Student: What is the target, and where does the binder sit?

Tutor: It is a VapC family toxin from a type II toxin-antitoxin system of Actinomycetota. The binder, a nanobody, is modelled against a helix, the C-terminal strand and neighbouring residues. All structures and effects here come from prediction rather than measurement, and real binding may differ.

Student: The target sequence is: MPVVYAAGALLAAERGDDRFQTLHLHCLSQEICPIVPAPVLAQVWRDGARQARLSRALRGCVVEPTSEVVARNAGVLLGRSGTSDAVDAIVVTTAIHHAALVATSDPDDLNLLWGVSGARRKLSMFAF

The starting nanobody is: EVQLVESGGGLVQAGGSLRLFCAASGFTFSDYVMAWLRQAPGKRREWVATISIEGFTLYADSVKDRFTISRDNAKNTVSLQMNSLKPEDTAIYFCARAKSMEFTIDVSTYDYWGQGTQVTVSS

This is the structural model for those sequences.
């Protein structure tokens, strides 16, 4: 099953969170490369020389550029929900496109966006 | 009324296998993350394995590669296949339901569990 990392997962990686390690090592053992939407990386990346744990975790991930299709679909979610967090909407849109579980520290905000998406499948989330 | 009924526990020799079953009723089973928890004598209840609504599985380090959680949404059941059992696996095993569609390794994320089934592994 594909996995998408929201910012909360990358922050958990950076601080050495055991819950992140459990999830990430499971993904690696199953040959799953977690998907990091490029805007999520922008939320957490500052100085690679000071973010060794995050750099190490990212080696097992795929950083995915945000296509026009994803961007337009994310904008629709923001319109339907009346919210303005474009990166959260890109995370939800990416998870729908990949049929993925999302690792997040903000499950309520992502559930709101998922709820207006019209997806028949319910969102699975790993929460920090 | 939410009900989770565990079965399949018993006495088994170290190195043996056992399969636990959980029958769920009183809620829309396919909408919930399900787990197995266990409690050894004198210890706190601990997380063993979780299965998401879509079948994503996660295991405690102590049971990884020996235990397999599965679910059957048509039958409203969760099962736990336990292989290569050790005396340290001796505990009451509980089938548990998460508070929401989210899951983590924290026991606090589970709001209902059954009466439990005893598993005893002799050396």
């Amino acid at each position: 099953m594909p996995v998408v990392y929201a910012a909360g997962a990358l922050l958990a990686a950076e601080r050495g969170d055991d819950r992140f390690q459990t999830l990430h090592l499971h993904c690696l053992s199953q040959e799953i490369c977690p998907i990091v939407p490029a805007p999520v990386l922008a939320q957490v990346w500052r100085d690679g020389a000071r973010q060794a744990r995050l750099s190490r975790a990212l080696r097992g991930c795929v950083v995915e550029p945000t296509s026009e299709v994803v961007a337009r679909n994310a904008g629709v979610l923001l319109g339907r929900s009346g919210t303005s967090d474009a990166v959260d909407a890109i995370v939800v849109t990416t998870a729908i496109h990949h049929a993925a579980l999302v690792a997040t520290s903000d499950p309520d905000d992502l559930n709101l966006l998922w709820g207006v998406s019209g997806a028949r499948r319910k969102l699975s989330m790993f929460a920090f | 009324e939410v009900q989770l009924v565990e079965s399949g526990g018993g006495l088994v020799q170290a190195g043996g296998s056992l399969r636990l079953f959980c029958a769920a009723s009183g809620f829309t089973f396919s909408d919930y993350v399900m787990a197995w928890l266990r409690q050894a004598p004198g210890k706190r209840r601990e997380w063993v394995a979780t299965i998401s609504i879509e079948g994503f599985t996660l295991y405690a380090d102590s049971v990884k590669d020996r235990f397999t959680i599965s679910r059957d949404n048509a039958k409203n059941t969760v099962s736990l296949q336990m292989n290569s059992l050790k005396p340290e696996d001796t505990a009451i095993y509980f089938c548990a339901r998460a508070k929401s569609m989210e899951f983590t390794i924290d026991v606090s994320t589970y709001d209902y569990w059954g009466q439990g089934t005893q598993v005893t592994v002799s050396s």

Numbering is sequential along each chain. What happens with the binder substitutions Asp31 to Arg in CDR1 and Phe56 to Ile in CDR2?

Tutor: Predicted binding is reduced. Asp31 forms a salt bridge with target Lys122, which arginine may repel. Phe56 rests against target Met1, Val3, Leu23, His26 and Leu101, a largely hydrophobic patch that isoleucine may underfill. The variant cannot be placed reliably, so both explanations are inferences.

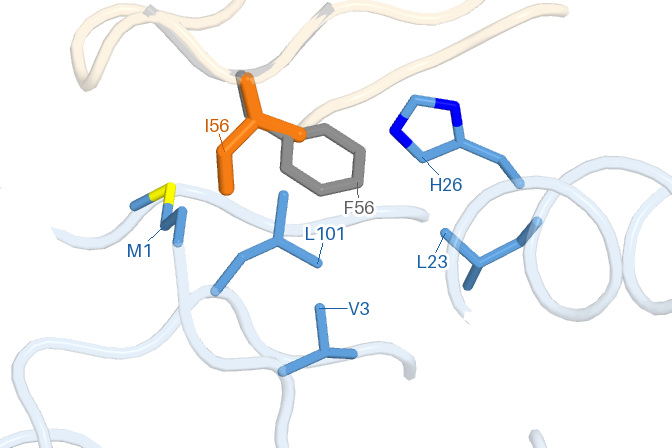
Phe56 to Ile, overlaid on the earlier pose by target Met1, Val3, Leu23, His26 and Leu101, with the old side chain gray, the new orange and the target blue. Each close-up shows one of several predicted models, with close polar atoms joined by dashes; only those that persist from model to model count as bonds in the text.

Student: And Phe56 to Gly, with Glu102 to Lys in CDR3?

Tutor: A large predicted loss, with no dependable pose. Glycine removes the ring entirely, while lysine reverses a charge beside target Pro107, Met125 and Ala127. Either could contribute.

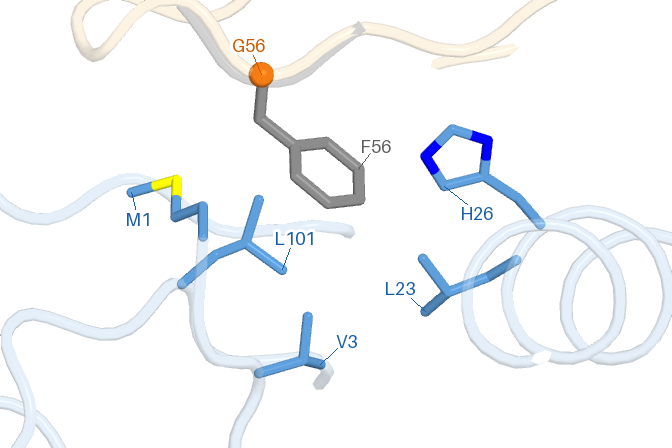
Phe56 to Gly, overlaid on the earlier pose near target Leu23, His26 and Leu101.

Student: What about Phe56 to Ile with Met101 to His in CDR3?

Tutor: The pair is predicted to destabilize the complex greatly. Besides the change at 56, a polar ring replaces the flexible chain lying against target Lys122. The new contacts are uncertain.

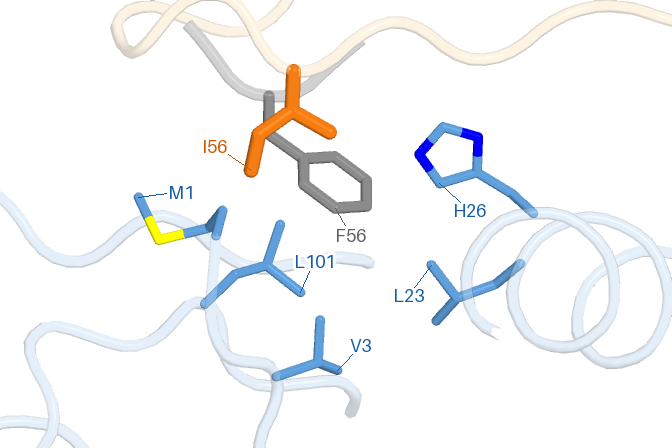
Phe56 to Ile among target Met1, Val3, Leu23, His26 and Leu101.

Student: Further along CDR3, Ile105 to Leu and Asp106 to His?

Tutor: That is a predicted loss. Ile105 touches target Arg19 and Thr22, and Asp106 pairs with that arginine. No clear pose emerges, but removing the negative charge probably costs the salt bridge.

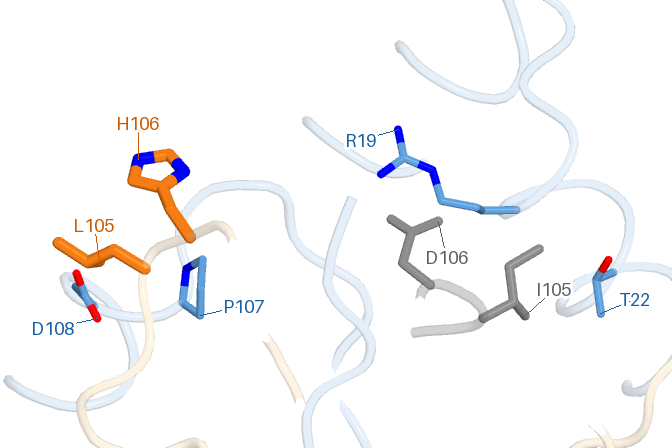
Ile105 to Leu and Asp106 to His, overlaid on the earlier pose near target Arg19 and Thr22.

Student: Tyr59 to Phe in CDR2, with Ile105 to Gln?

Tutor: Predicted binding is sharply reduced, and the placement is unreliable. Tyr59 only grazes target Thr22, so I suspect the polar glutamine replacing a hydrophobic contact on the helix, though the two effects are not separated.

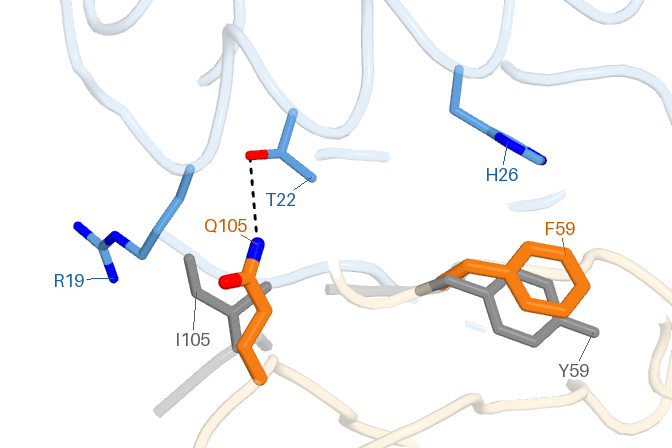
Ile105 to Gln and Tyr59 to Phe by target Arg19, Thr22 and His26.

Student: What does Leu58 to Val do alone?

Tutor: It brings a large predicted loss. This CDR2 leucine nestles against target Thr22, His26 and Phe126, spanning helix and strand. Valine is plausibly too short to do so, although its position is unresolved.

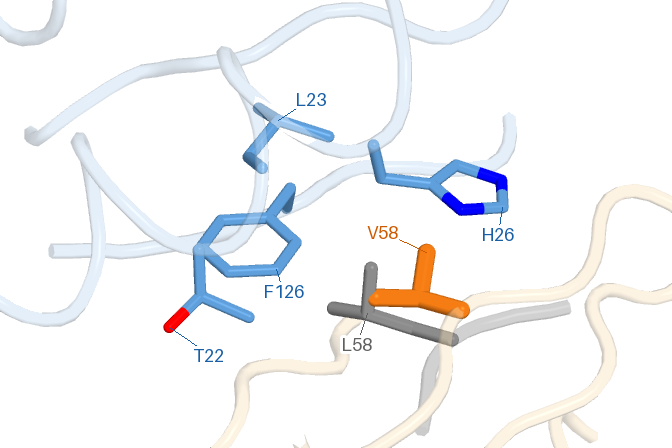
Leu58 to Val by target Thr22, Leu23, His26 and Phe126.

Student: Asp31 to Asn with Phe56 to Leu?

Tutor: Predicted binding is greatly reduced, without a trustworthy pose. Asparagine lacks the charge to pair with target Lys122, and leucine may cover the hydrophobic patch less well than a flat ring.

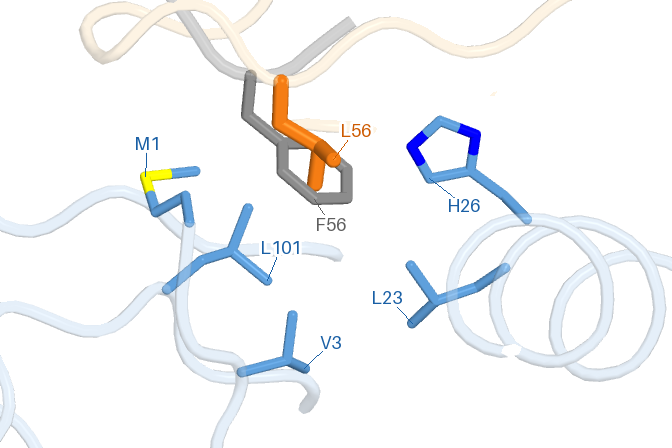
Phe56 to Leu near target Met1, Leu23, His26 and Leu101.

Student: Ile53 to Gln in CDR2 and Thr104 to Phe in CDR3?

Tutor: They are predicted to destabilize the complex strongly. Ile53 leans on target Lys122, while Thr104 hydrogen-bonds to the backbone of target Ala127. Phenylalanine has no hydroxyl for that bond and might crowd the strand, but the new arrangement is unclear. The starting design remains the incumbent.

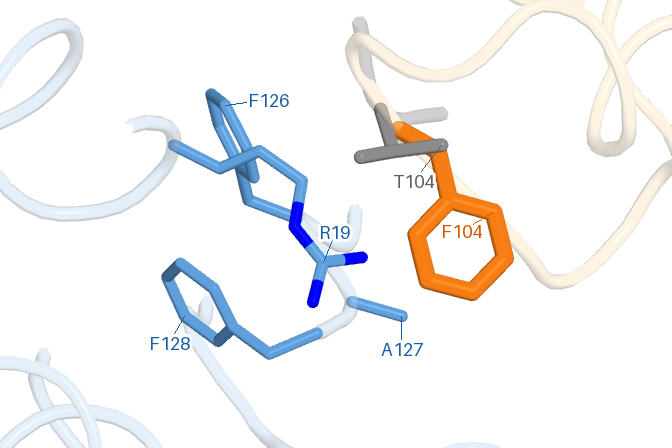
Thr104 to Phe by target Arg19, Phe126, Ala127 and Phe128.

Student: What does Met101 to Asn do alone?

Tutor: It gives a large predicted gain and becomes the incumbent. Methionine simply lies against target Lys122. Asparagine keeps that contact, hydrogen-bonds to target Asn111 and the Leu123 backbone, and pairs its own backbone with that of target Met125. The short amide seems to fasten CDR3 along the strand. Binder Ile53 and Glu54 also gain hydrogen bonds with target Ser124, although Asp31 and Glu54 lose their salt bridges.

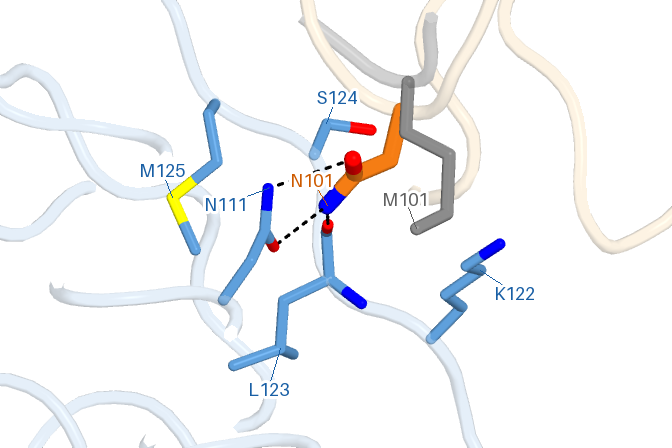
Met101 to Asn by target Asn111, Lys122, Leu123 and Met125.

Student: On that background, Val33 to His in CDR1 and Thr104 to Ser?

Tutor: Predicted binding is improved, and both are carried forward. Valine scarcely reaches target Ser124, whereas the larger histidine settles against it. Serine preserves the bond to the target's Ala127 backbone. Elsewhere, binder Asp106 gains a salt bridge with target Arg19, while Ile53 and Glu54 lose their bonds to Ser124. Neither substitution can take sole credit.

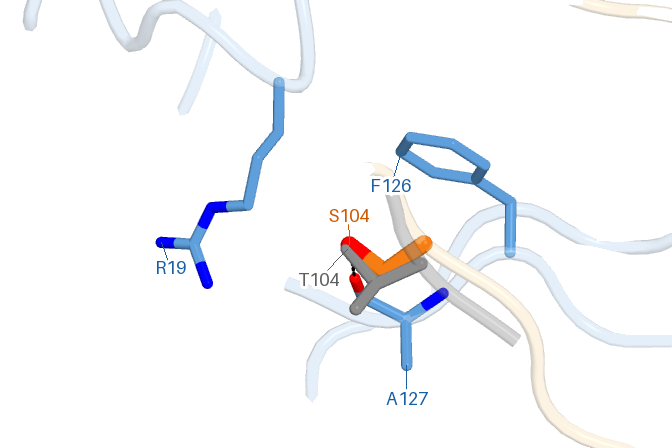
Thr104 to Ser by target Arg19, Phe126 and Ala127.

Student: Ser104 back to Thr, with Ile105 to Leu?

Tutor: The result is a predicted loss. Both positions keep their partners, but binder Phe103 loses target Leu101, and Asp106 loses its salt bridge. The altered shapes may nudge the loop.

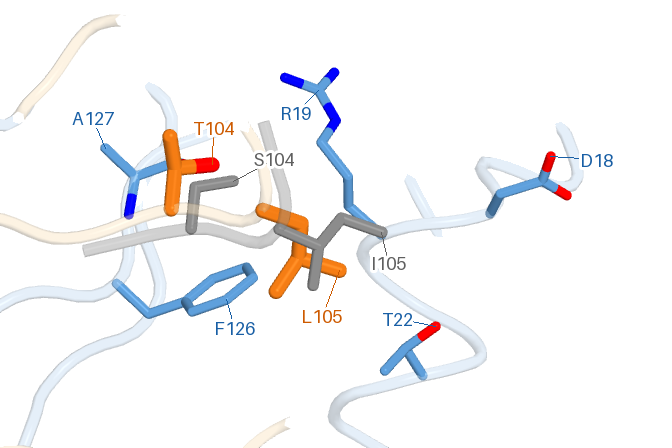
Ile105 to Leu and Ser104 to Thr near target Arg19, Thr22, Phe126 and Ala127.

Student: Asp31 to Glu, with Phe103 to Ile in CDR3?

Tutor: This variant is predicted to destabilize the complex. Position 31 trades packing against target Lys122 for a backbone hydrogen bond. Ile103 retains the backbone bonds to target Met125 and Ala127 and still touches Phe126, but lacks the ring's packing against Leu101 and Met125, which may matter. Binder His33 and Ser104 lose their contacts too.

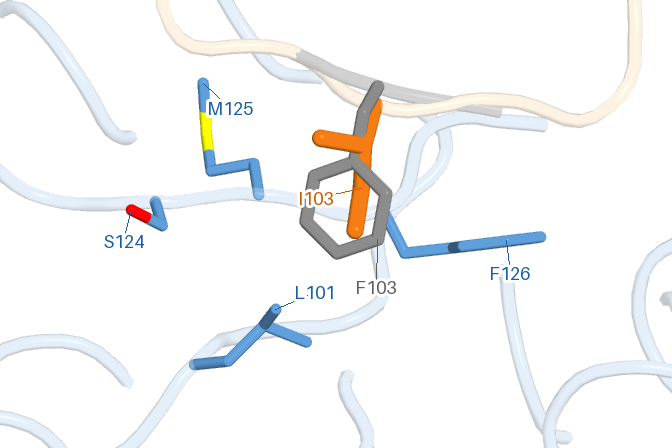
Phe103 to Ile by target Leu101, Ser124, Met125 and Phe126.

Student: How about Leu58 to Ile?

Tutor: Predicted binding is essentially unchanged, so the incumbent stays. Isoleucine keeps target Leu23 and His26 and exchanges Phe126 for Thr22. Given the valine result, size seems more important here than branching.

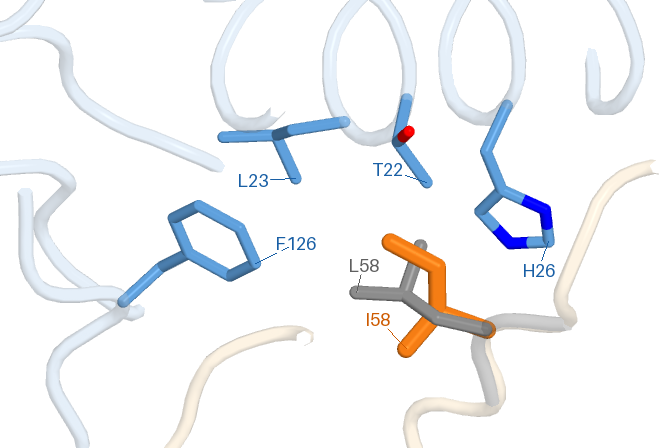
Leu58 to Ile by target Thr22, Leu23, His26 and Phe126.

Student: Ser52 to Ile in CDR2, with Glu102 to Val?

Tutor: A predicted gain makes this the incumbent. Ser52 has no consistent partner, whereas isoleucine reaches target Met1. Valine keeps target Pro107 and Ala127, adds Met125, and removes a negative charge near target Asp108. Extra hydrophobic contact, relieved repulsion or both could be responsible.

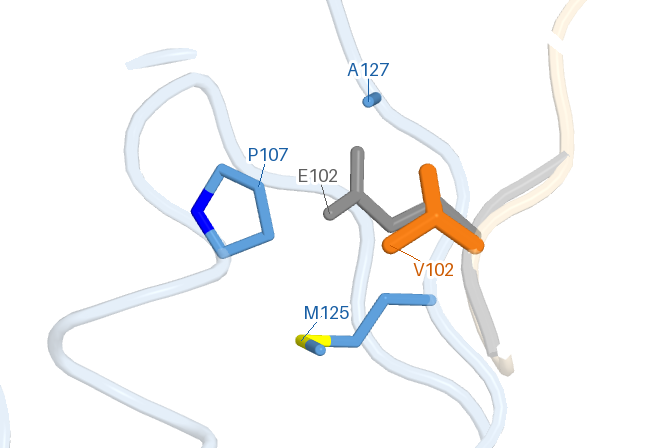
Glu102 to Val by target Pro107, Met125 and Ala127.

Student: Leu58 to His and Asn101 to Glu?

Tutor: Predicted binding is greatly reduced, and no convincing pose remains. Histidine puts a polar ring into leucine's place between helix and strand. Glutamate is longer than asparagine and lacks its donor group, probably disrupting the bonds to target Asn111 and Leu123.

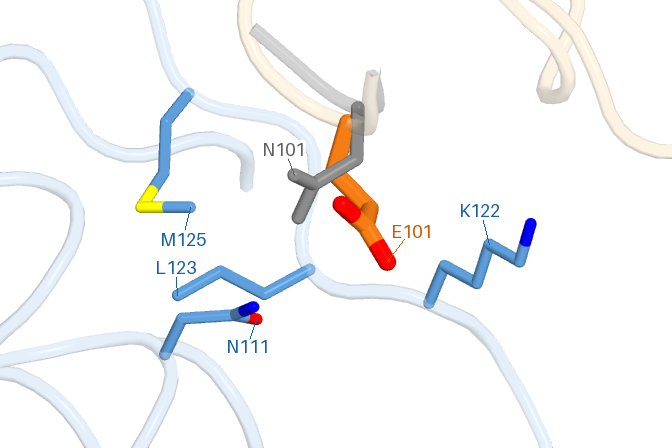
Asn101 to Glu by target Asn111, Lys122, Leu123 and Met125.

Student: And Ile52 to Gln?

Tutor: There is no appreciable predicted gain or loss, so Ile52 stays. Glutamine gives up target Met1 to touch and hydrogen-bond with Ser124, while binder Glu54 loses its own bond to that serine. The exchanges may cancel.

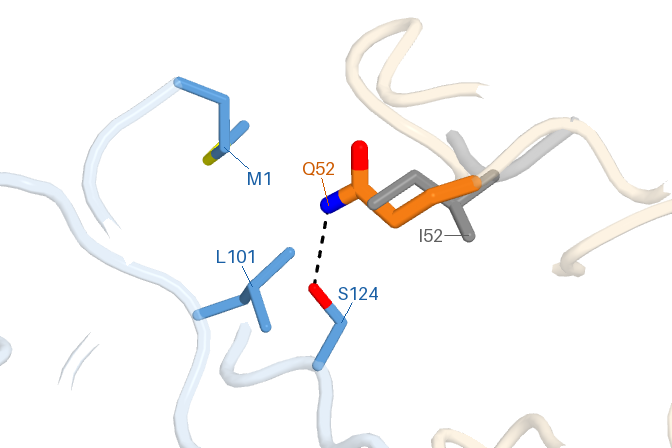
Ile52 to Gln by target Met1, Leu101 and Ser124.

Student: Which design ranks highest overall?

Tutor: The one combining Val33 to His, Ser52 to Ile, Met101 to Asn, Glu102 to Val and Thr104 to Ser, a large predicted gain over the start.

Its sequence is: EVQLVESGGGLVQAGGSLRLFCAASGFTFSDYHMAWLRQAPGKRREWVATIIIEGFTLYADSVKDRFTISRDNAKNTVSLQMNSLKPEDTAIYFCARAKSNVFSIDVSTYDYWGQGTQVTVSS

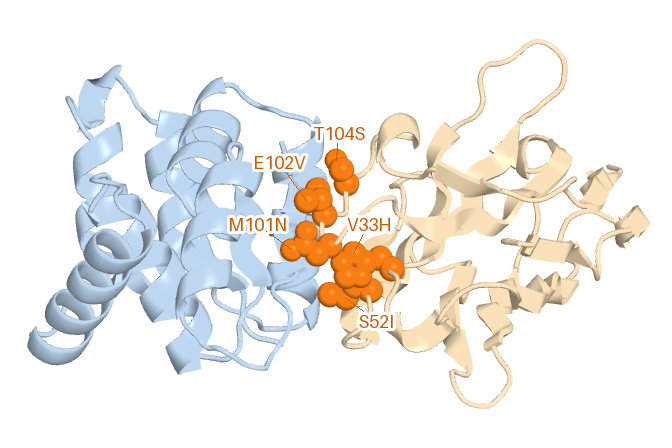
The final complex, with the target pale blue, the binder pale orange and side chains differing from the start as orange spheres.

Student: So what does this target want from a binder?

Tutor: The predictions favor a CDR3 whose backbone pairs with the target strand at Met125 and Ala127. On the binder, the best-supported choice is a short amide at 101. The preferred loop continues with a small hydrophobic residue at 102, an aromatic at 103, a small hydroxyl at 104, isoleucine at 105 and an acid at 106 facing target Arg19.

In CDR2, they favor Phe56 on the hydrophobic patch and leucine or isoleucine at 58, while 52 accepts isoleucine or glutamine. In CDR1, His33 and Asp31 suit target Ser124 and Lys122.

They argue against shortening 58 and, less certainly because those substitutions come in pairs, against removing the rings at 56 and 103, adding bulk at 104, making 105 polar or neutralizing 106.